# Reshaping a minibinder against a helix-turn-helix domain

The target was a helix-turn-helix domain from Eubacteriales bacteria. The site lay mostly on its helices, where a pair of histidines sat among acidic, polar and hydrophobic side chains.

Target sequence: MLTELGKYLRKLRIDNGQLLKDMADILGISSANLSAVENGKRKPQYKMIQDIIHHYCLNDEEQDELWDAYAITREEVSLSLENATDKRRDVGLAFARQFDELSSKQMDDILKILHKKP

The starting design was a helical minibinder of 93 residues: PQAAYEYFDRMVREADTPEELVEIYMSISNTREAHERKLAAARGDGSMSERELAELAQLIAQLAPLLEYVRRKAEAISGISDEEFDALLRRRQ

Structure prediction before any mutation:
Amino acid sequence: MLTELGKYLRKLRIDNGQLLKDMADILGISSANLSAVENGKRKPQYKMIQDIIHHYCLNDEEQDELWDAYAITREEVSLSLENATDKRRDVGLAFARQFDELSSKQMDDILKILHKKP
Amino acid sequence: PQAAYEYFDRMVREADTPEELVEIYMSISNTREAHERKLAAARGDGSMSERELAELAQLIAQLAPLLEYVRRKAEAISGISDEEFDALLRRRQ
């Protein structure tokens, strides 16, 4: 019943000595809304993750774990093209259009490229 | 801590209405109060280094003028007084 994001947020509250209402107040949402997100009855929004990171001053490892929990809960990834260069936009659109059709070899090659630093 | 301040500062700068500014004010104020409690507890139990304590204290201090700026921005964009801003805050608790 509790999503991976919900497990993360509950642990974060426990580590900070907080109740559900305390976190909801910090996020500027109702306790019911926060509970619904944690139990998978509402989809978590990208903004909620940014709010948690900055209101709780999470370090890099804590942020990575939070983003992983969010991704697992959402079962999707999205890319913003806002203010993208023409080349960045072309890459993003090509990836989105072809994602479901990528072969195993293509996916391996993409991972090799992305794991190397430019 | 500096990344947190910059995030809050951007939220305030991007807000376009006094209603948005009131919500931001409440959120930042609640966060500042939570950090104040964390700081007080950490001084009593040694769970944070002197550097970590100083960084949290600096963020707490930086948020006070940011909260004042939220009020001045609401006045600038909508002409509302501090009294009117407080009335909006009371409606949201």
């Amino acid at each position: 019943m509790l999503t991976e994001l919900g497990k993360y947020l509950r642990k974060l509250r426990i580590d900070n000595g907080q109740l559900l209402k305390d976190m909801a107040d910090i996020l500027g949402i109702s306790s019911a809304n926060l509970s619904a997100v944690e139990n998978g009855k509402r989809k978590p929004q990208y903004k909620m993750i940014q709010d948690i990171i900055h209101h709780y001053c999470l370090n890099d490892e804590e942020q990575d774990e939070l983003w992983d929990a969010y991704a697992i809960t959402r079962e999707e990834v999205s890319l913003s093209l806002e203010n993208a260069t023409d080349k960045r936009r072309d890459v993003g659109l090509a990836f989105a259009r072809q994602f479901d059709e990528l072969s195993s070899k293509q996916m391996d090659d993409i991972l090799k490229i992305l794991h190397k630093k430019p | 801590p500096q990344a947190a301040y910059e995030y809050f500062d951007r939220m305030v700068r991007e807000a376009d209405t006094p209603e948005e500014l009131v919500e931001i004010y409440m959120s930042i104020s609640n966060t500042r109060e939570a950090h104040e409690r964390k700081l007080a507890a950490a001084r009593g139990d040694g769970s944070m280094s002197e550097r970590e304590l100083a960084e949290l204290a600096q963020l707490i201090a930086q948020l006070a003028p940011l909260l004042e700026y939220v009020r001045r921005k609401a006045e600038a964009i909508s002409g509302i007084s501090d009294e009117e801003f407080d009335a909006l805050l009371r409606r949201r608790q």

Every structure and outcome here was computed, and none was tested in the laboratory.

At the outset, the binder's first helix laid Ala4, Tyr7 and Phe8 against target Gln50, Asp51, His54 and His55. From its second helix, Ser27, Asn30, Thr31 and His35 met target Asp25, Ile26 and His55. Each variant was made from, and compared with, the best design so far, which we will call the parent sequence. Mutations were always in the binder.

## Phenylalanine at position 7

Phenylalanine in place of Tyr7 ranked worse than the parent sequence and was dropped. The tyrosine had rested on target Gln50, Asp51 and His54, hydrogen bonding to the side chain and backbone of Asp51. Without its hydroxyl, the binder could not be placed reliably, which suggested that this polar tip helped anchor it.

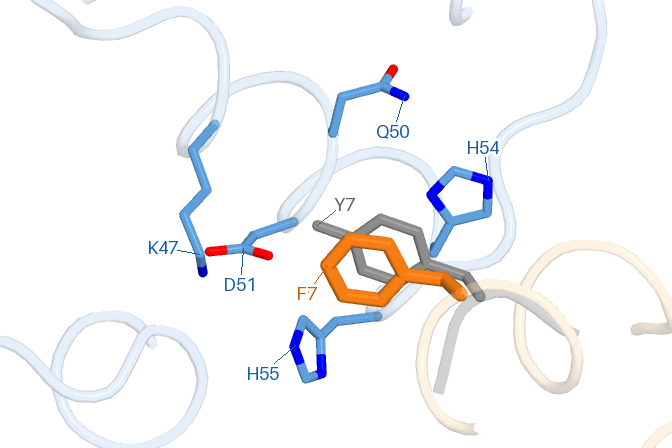
Phenylalanine at position 7, overlaid on the earlier pose near target Asp51 and His54, with the old side chain gray, the new one orange and target residues blue. These views use one predicted model apiece and draw its polar contacts as dashes; the text counts only contacts that most of the models share.

## Leucine at position 34

Leucine in place of Ala34 scored far above the parent sequence and was kept. On the second helix, alanine had only grazed target Gln18 and Ile26. Leucine reached target Asn16, Gln18 and Tyr56, while binder His35 settled against target Cys57. The larger hydrophobic side chain probably covered a surface that a methyl group had left open.

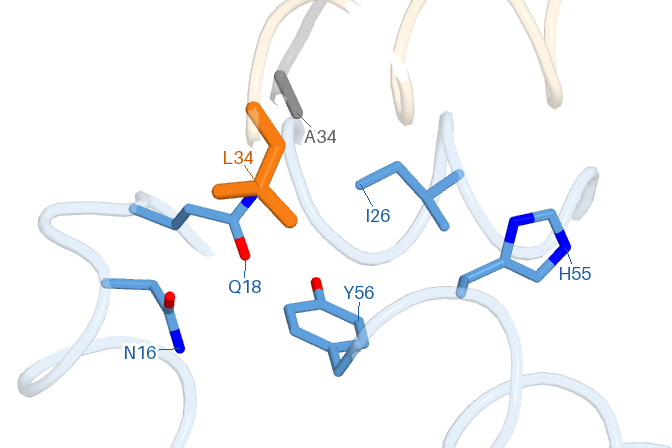
Leucine at position 34 with target Asn16, Gln18 and Tyr56.

## Alanine at 11, glutamine at 37, threonine at 38

Alanine in place of Met11, glutamine in place of Arg37 and threonine in place of Lys38 were together predicted to be very damaging. Arg37 had hydrogen bonded to the backbone of target Asn16, while Met11 and Lys38 made only glancing contacts. All the replacements were shorter, but with no dependable pose, the cause remained unclear.

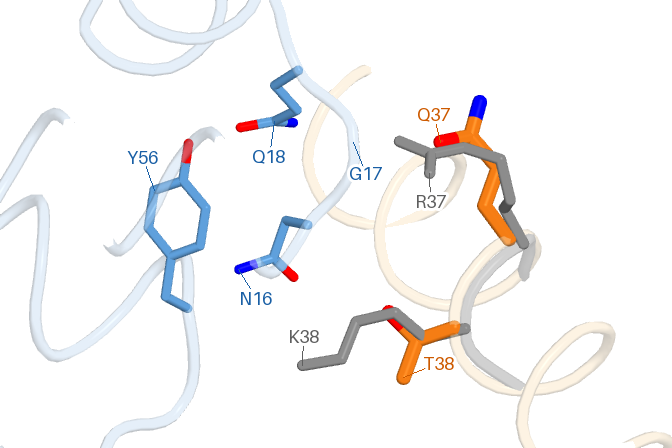
Glutamine at 37 and threonine at 38, with target Asn16, Gln18 and Tyr56.

## Serine at 4, glutamate at 11, alanine at 30

With serine in place of Ala4, glutamate in place of Met11 and alanine in place of Asn30, the predicted effect was positive, and this variant became the parent sequence.

Serine stayed against target His54 and added a hydrogen bond to its backbone. Where methionine had brushed target His55, glutamate formed a salt bridge with target Lys47, though it also approached the like charge of Asp51. Alanine nestled against target Asp25 and Ile26, which asparagine had by then scarcely reached. Any of these gains might have offset the loss of binder Tyr7's bond to the target backbone, a bond that later reappeared.

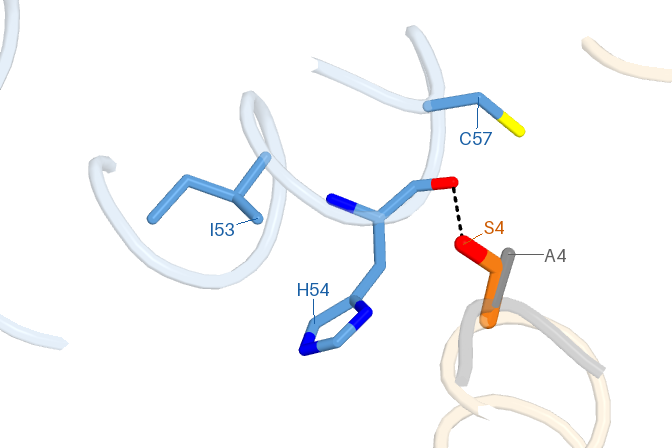
Serine at position 4 with target Ile53, His54 and Cys57.

## Glutamate at 3, tyrosine at 8, leucine at 11, arginine at 38

Glutamate in place of Ala3, tyrosine in place of Phe8, leucine in place of Glu11 and arginine in place of Lys38 ranked far worse. Position 3 remained marginal. Tyrosine gained hydrogen bonds to target His55 and the His54 backbone, and arginine to target Asn16 and the Tyr56 backbone. Leucine, however, gave up the salt bridge, and position 8 stopped packing against His54. Those losses may have mattered, and extra hydrogen bonds evidently guaranteed nothing.

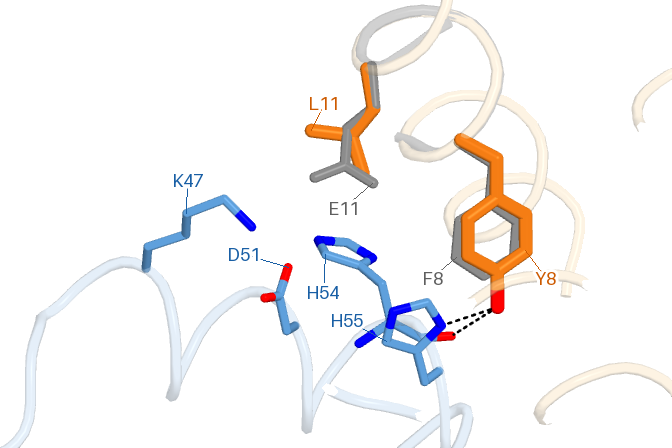
Tyrosine at 8 and leucine at 11, with target Lys47, Asp51, His54 and His55.

## Methionine at 8, isoleucine at 26

Methionine in place of Phe8 and isoleucine in place of Met26 were predicted to be advantageous, and both were carried forward. Phenylalanine had leaned on target His54 and His55, whereas methionine kept only His55. Position 26, previously without a lasting contact, now met target Asp25, and binder Ser27 closed against target Ile26. A snugger second helix was a plausible explanation, though neither mutation was tested alone.

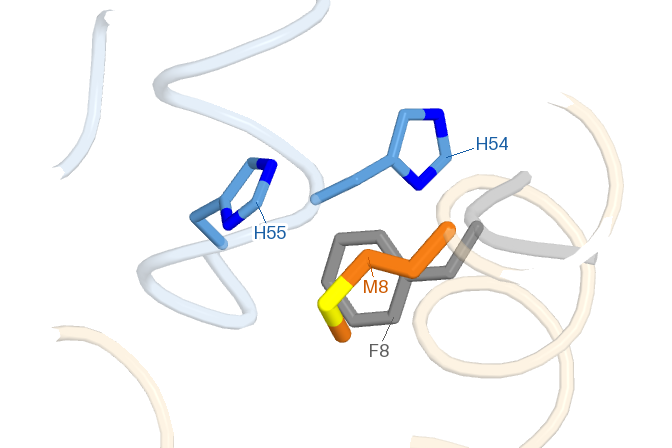
Methionine at position 8 with target His54 and His55.

## Arginine at position 56

Arginine in place of Leu56 was predicted to be tolerated, without benefit, so the parent sequence stayed. Neither side chain engaged the target from this spot on the third helix. Binder Lys38 picked up a hydrogen bond to target Asn16, to no evident effect.

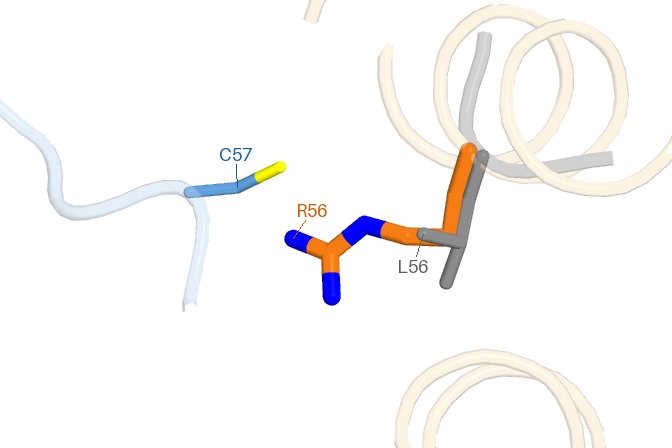
Arginine at position 56 with target Cys57.

## Aspartate at 13, leucine at 92

Aspartate in place of Arg13, with leucine in place of Arg92, scored far below the parent sequence. These arginines, on the first and fourth helices, had no persistent target contacts, yet the variant lacked a trustworthy pose. The contacts did not explain this. The binder's net charge or its own fold might have been involved.

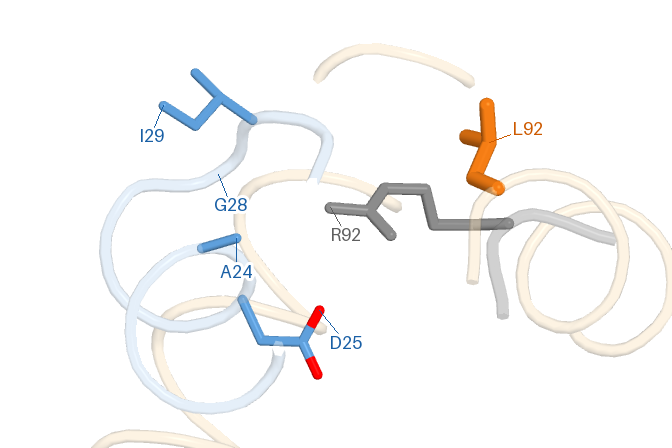
Leucine at position 92 with target Ala24, Asp25, Gly28 and Ile29.

## Methionine at 1, lysine at 37

For methionine in place of Pro1 and lysine in place of Arg37, the predicted effect was neutral, and neither was adopted here. At the binder's amino terminus, methionine turned a faint touch on target Cys57 into packing. Lysine let go of target Asn16 and Gln18, which arginine now only skimmed.

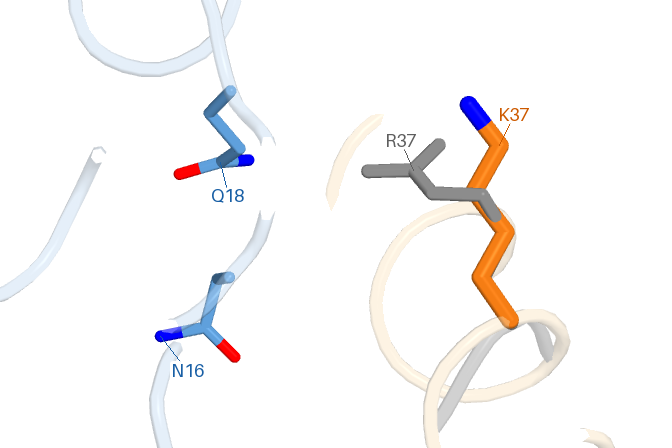
Lysine at position 37 with target Asn16 and Gln18.

## Alanine at 18 and 44, lysine at 37

Alanine in place of Pro18, lysine in place of Arg37 and alanine in place of Gly44 ranked level with the parent sequence, which was retained. All lay on the second helix. Positions 18 and 44 had no regular target contact before or after, and position 37 had little to lose.

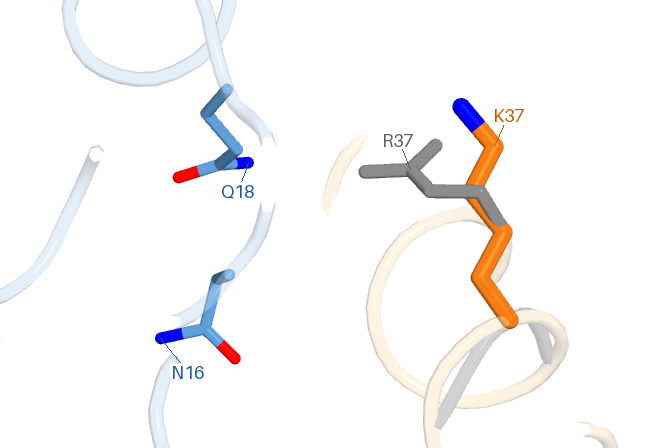
The lysine replacing Arg37, with target Asn16 and Gln18.

## Glutamine at 7, serine at 31

Glutamine in place of Tyr7 and serine in place of Thr31 had a strongly negative predicted effect, leaving the binder's placement uncertain. Glutamine lacked the ring that had covered target Gln50, Asp51 and His54. Threonine had both hydrogen bonded to and packed against target His55, and serine preserved its hydroxyl but not its methyl group. Either loss of bulk could have been responsible.

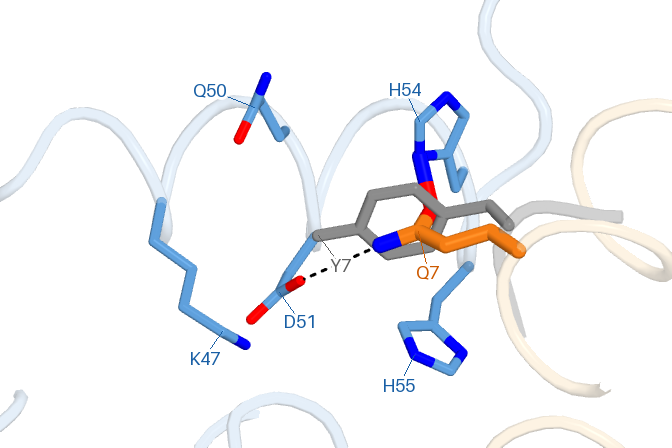
Glutamine at position 7 with target Gln50, Asp51 and His54.

## Lysine at position 37

On its own, lysine in place of Arg37 scored about the same as the parent sequence and was not kept. The light contact with target Asn16 and Gln18 again disappeared, so arginine seemed dispensable at this edge, at least when the positive charge remained.

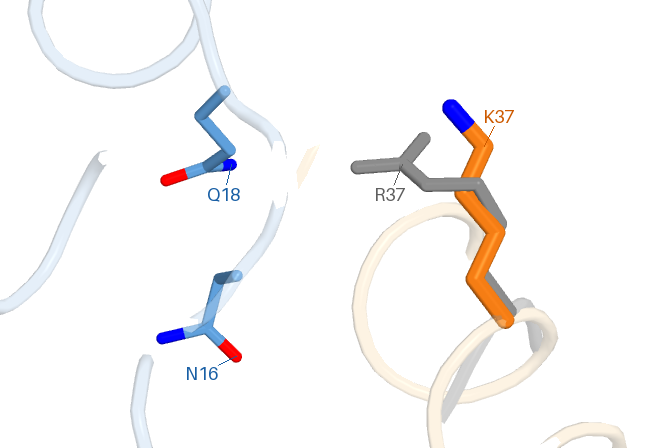
The single mutation to lysine at 37, with target Asn16 and Gln18.

## Isoleucine at 31, glutamate at 92

Isoleucine in place of Thr31 and glutamate in place of Arg92 ranked far worse, and no convincing pose emerged. Isoleucine is branched like threonine but cannot make its side-chain hydrogen bond to target His55. That was a tempting explanation, but Arg92 had also been replaced in an earlier variant that fared badly.

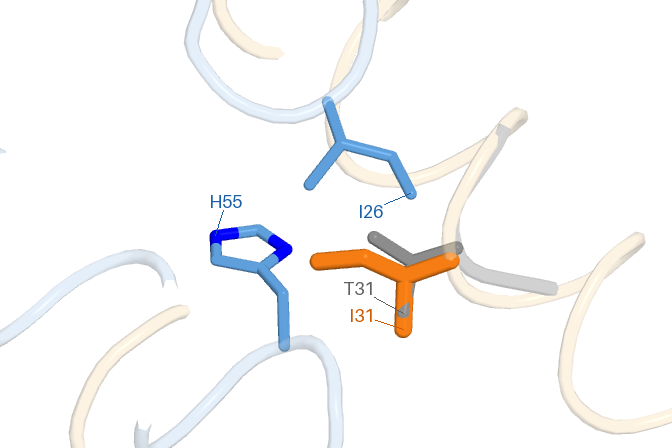
Isoleucine at position 31, overlaid on the earlier pose near target Ile26 and His55.

## Valine at 4, arginine at 27, asparagine at 35

Valine in place of Ser4, arginine in place of Ser27 and asparagine in place of His35 were predicted to be severely damaging. The original residues had hydrogen bonded to the target backbone at His54, Ile26 and His55, respectively. Valine has no hydroxyl, arginine is much bulkier than serine, and asparagine lacks the ring that had lain against target Tyr56 and Cys57. With the pose unresolved, these were only possible causes.

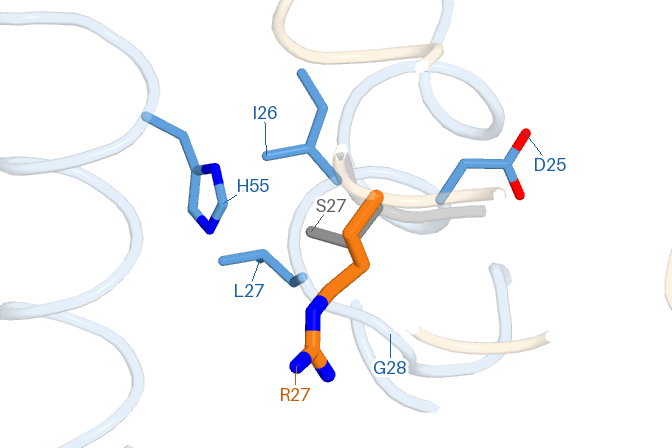
Arginine at position 27 with target Asp25, Ile26, Gly28 and His55.

## Arginine at 7, lysine at 26, leucine at 31

The variant with arginine in place of Tyr7, lysine in place of Ile26 and leucine in place of Thr31 scored far below the parent sequence. Arginine formed a salt bridge with target Asp51 and a hydrogen bond to His54, but came close to the positive charge of Lys47. Lysine hardly reached target Asp25, and leucine lay against target His55 without threonine's hydrogen bond. Binder Ser4 shifted toward His55, and both it and Ser27 lost their bonds to the target backbone. The new salt bridge apparently could not compensate for the wider disturbance.

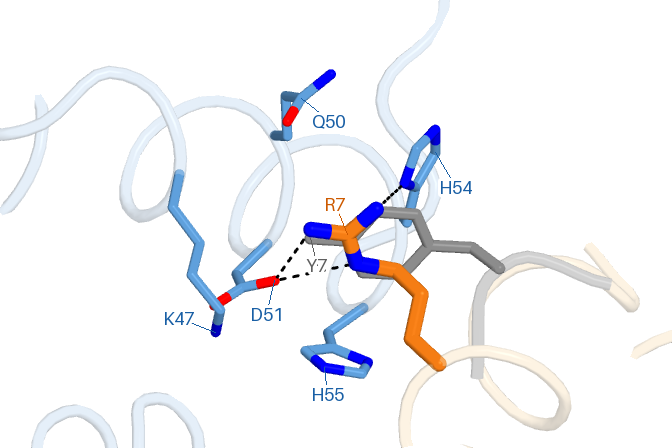
Arginine at position 7 with target Lys47, Gln50, Asp51 and His54.

## Alanine at 27, isoleucine at 30, glutamate at 34, tyrosine at 37

With alanine in place of Ser27, isoleucine in place of Ala30, glutamate in place of Leu34 and tyrosine in place of Arg37, the predicted effect was sharply negative. These mutations ran along the second helix's contact face. They removed a hydroxyl and added bulk beside target Ile26, and put a charge where leucine had covered target Asn16 and Tyr56. No reliable pose was available to separate their effects.

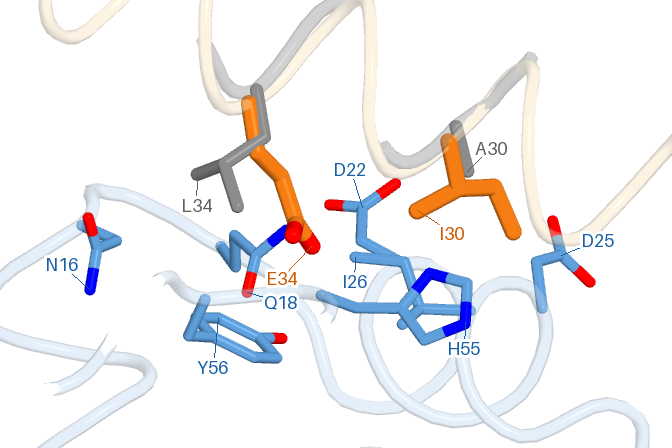
Glutamate at 34 and isoleucine at 30, overlaid on the earlier pose near target Asn16, Asp25, Ile26 and Tyr56.

## Methionine at 1, arginine at 23, lysine at 37, glutamine at 52

Methionine in place of Pro1, arginine in place of Glu23, lysine in place of Arg37 and glutamine in place of Glu52 ranked better, giving a new parent sequence. Methionine again met target Cys57, and lysine again withdrew. Arginine lay against target Gly28, which glutamate had merely grazed, while position 52 stayed clear of the target.

Because the mutations at 1 and 37 had been neutral together, positions 23 and 52 were the likelier contributors. Both shed a negative charge, which might have suited a site containing several aspartates.

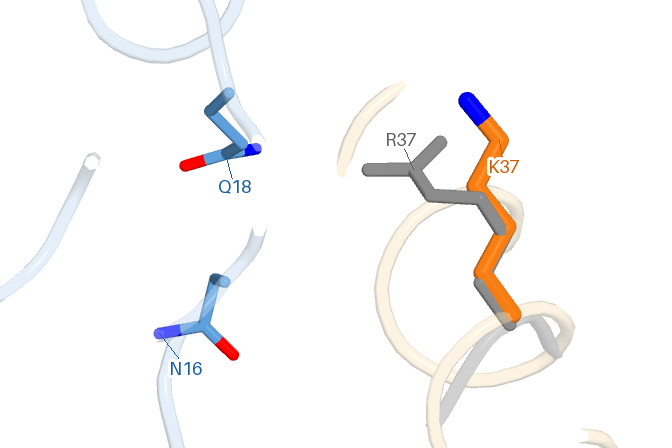
Lysine at position 37 in this variant, with target Asn16 and Gln18.

## Glutamine at 7, alanine at 23

Glutamine in place of Tyr7 and alanine in place of Arg23 were predicted to be highly damaging and were discarded. Glutamine still hydrogen bonded to target Asp51 and leaned on His54, but lost tyrosine's packing against Gln50 and Asp51 and its backbone bond. Alanine no longer reached target Gly28. Both losses may have contributed.

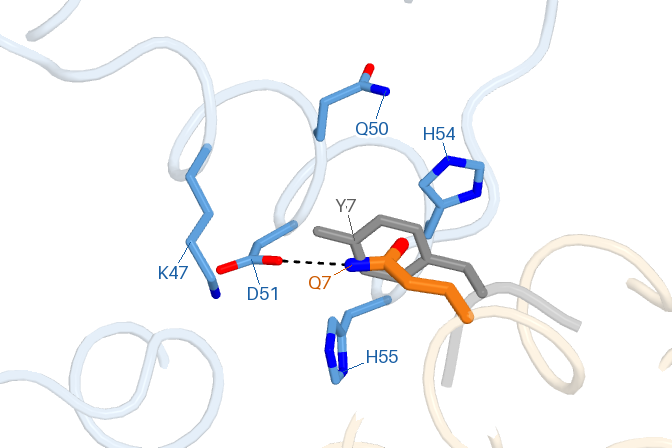
Glutamine replacing Tyr7, with target Gln50, Asp51, His54 and His55.

## What the predictions favored

The best design overall was the parent sequence that had gained Met1, Arg23, Lys37 and Gln52. It ranked far better than the start, with a confidently modelled interface.

Final sequence: MQASYEYMDREVREADTPEELVRIYISISATRELHEKKLAAARGDGSMSERQLAELAQLIAQLAPLLEYVRRKAEAISGISDEEFDALLRRRQ

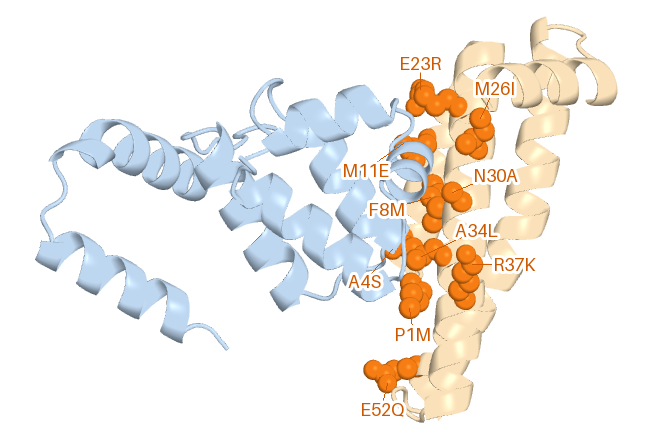
The final complex, with the target pale blue, the binder pale orange and side chains that differ from the start as orange spheres.

The clearest preferences came from single mutations. The predictions favored tyrosine at binder position 7, offering both a ring and a hydroxyl to the patch around target Asp51 and His54. They also favored hydrophobic leucine over alanine at 34, against target Asn16, Gln18 and Tyr56.

The remaining preferences were less certain, since they came from combined mutations. Small hydroxyl-bearing residues suited positions 4, 27 and 31, bonding to the target's His54 backbone, Ile26 backbone and His55 side chain. Binder His35 supplied a backbone bond and packing beside target Tyr56 and Cys57. The favored design also put methionine at 8 against target His55, glutamate at 11 opposite target Lys47, and arginine at 23 against target Gly28. Isoleucine at 26 and a small alanine at 30 fitted along target Asp25 and Ile26.

Binder positions 18, 44 and 56 accepted the substitutions tried, as did 37 when given lysine. The predictions argued against replacing Tyr7 or Thr31, crowding positions 27 and 30, charging position 34, or assuming that Arg13 and Arg92 were free to change because they lacked contacts. Above all, they disfavored gaining new polar bonds at the expense of the existing fit.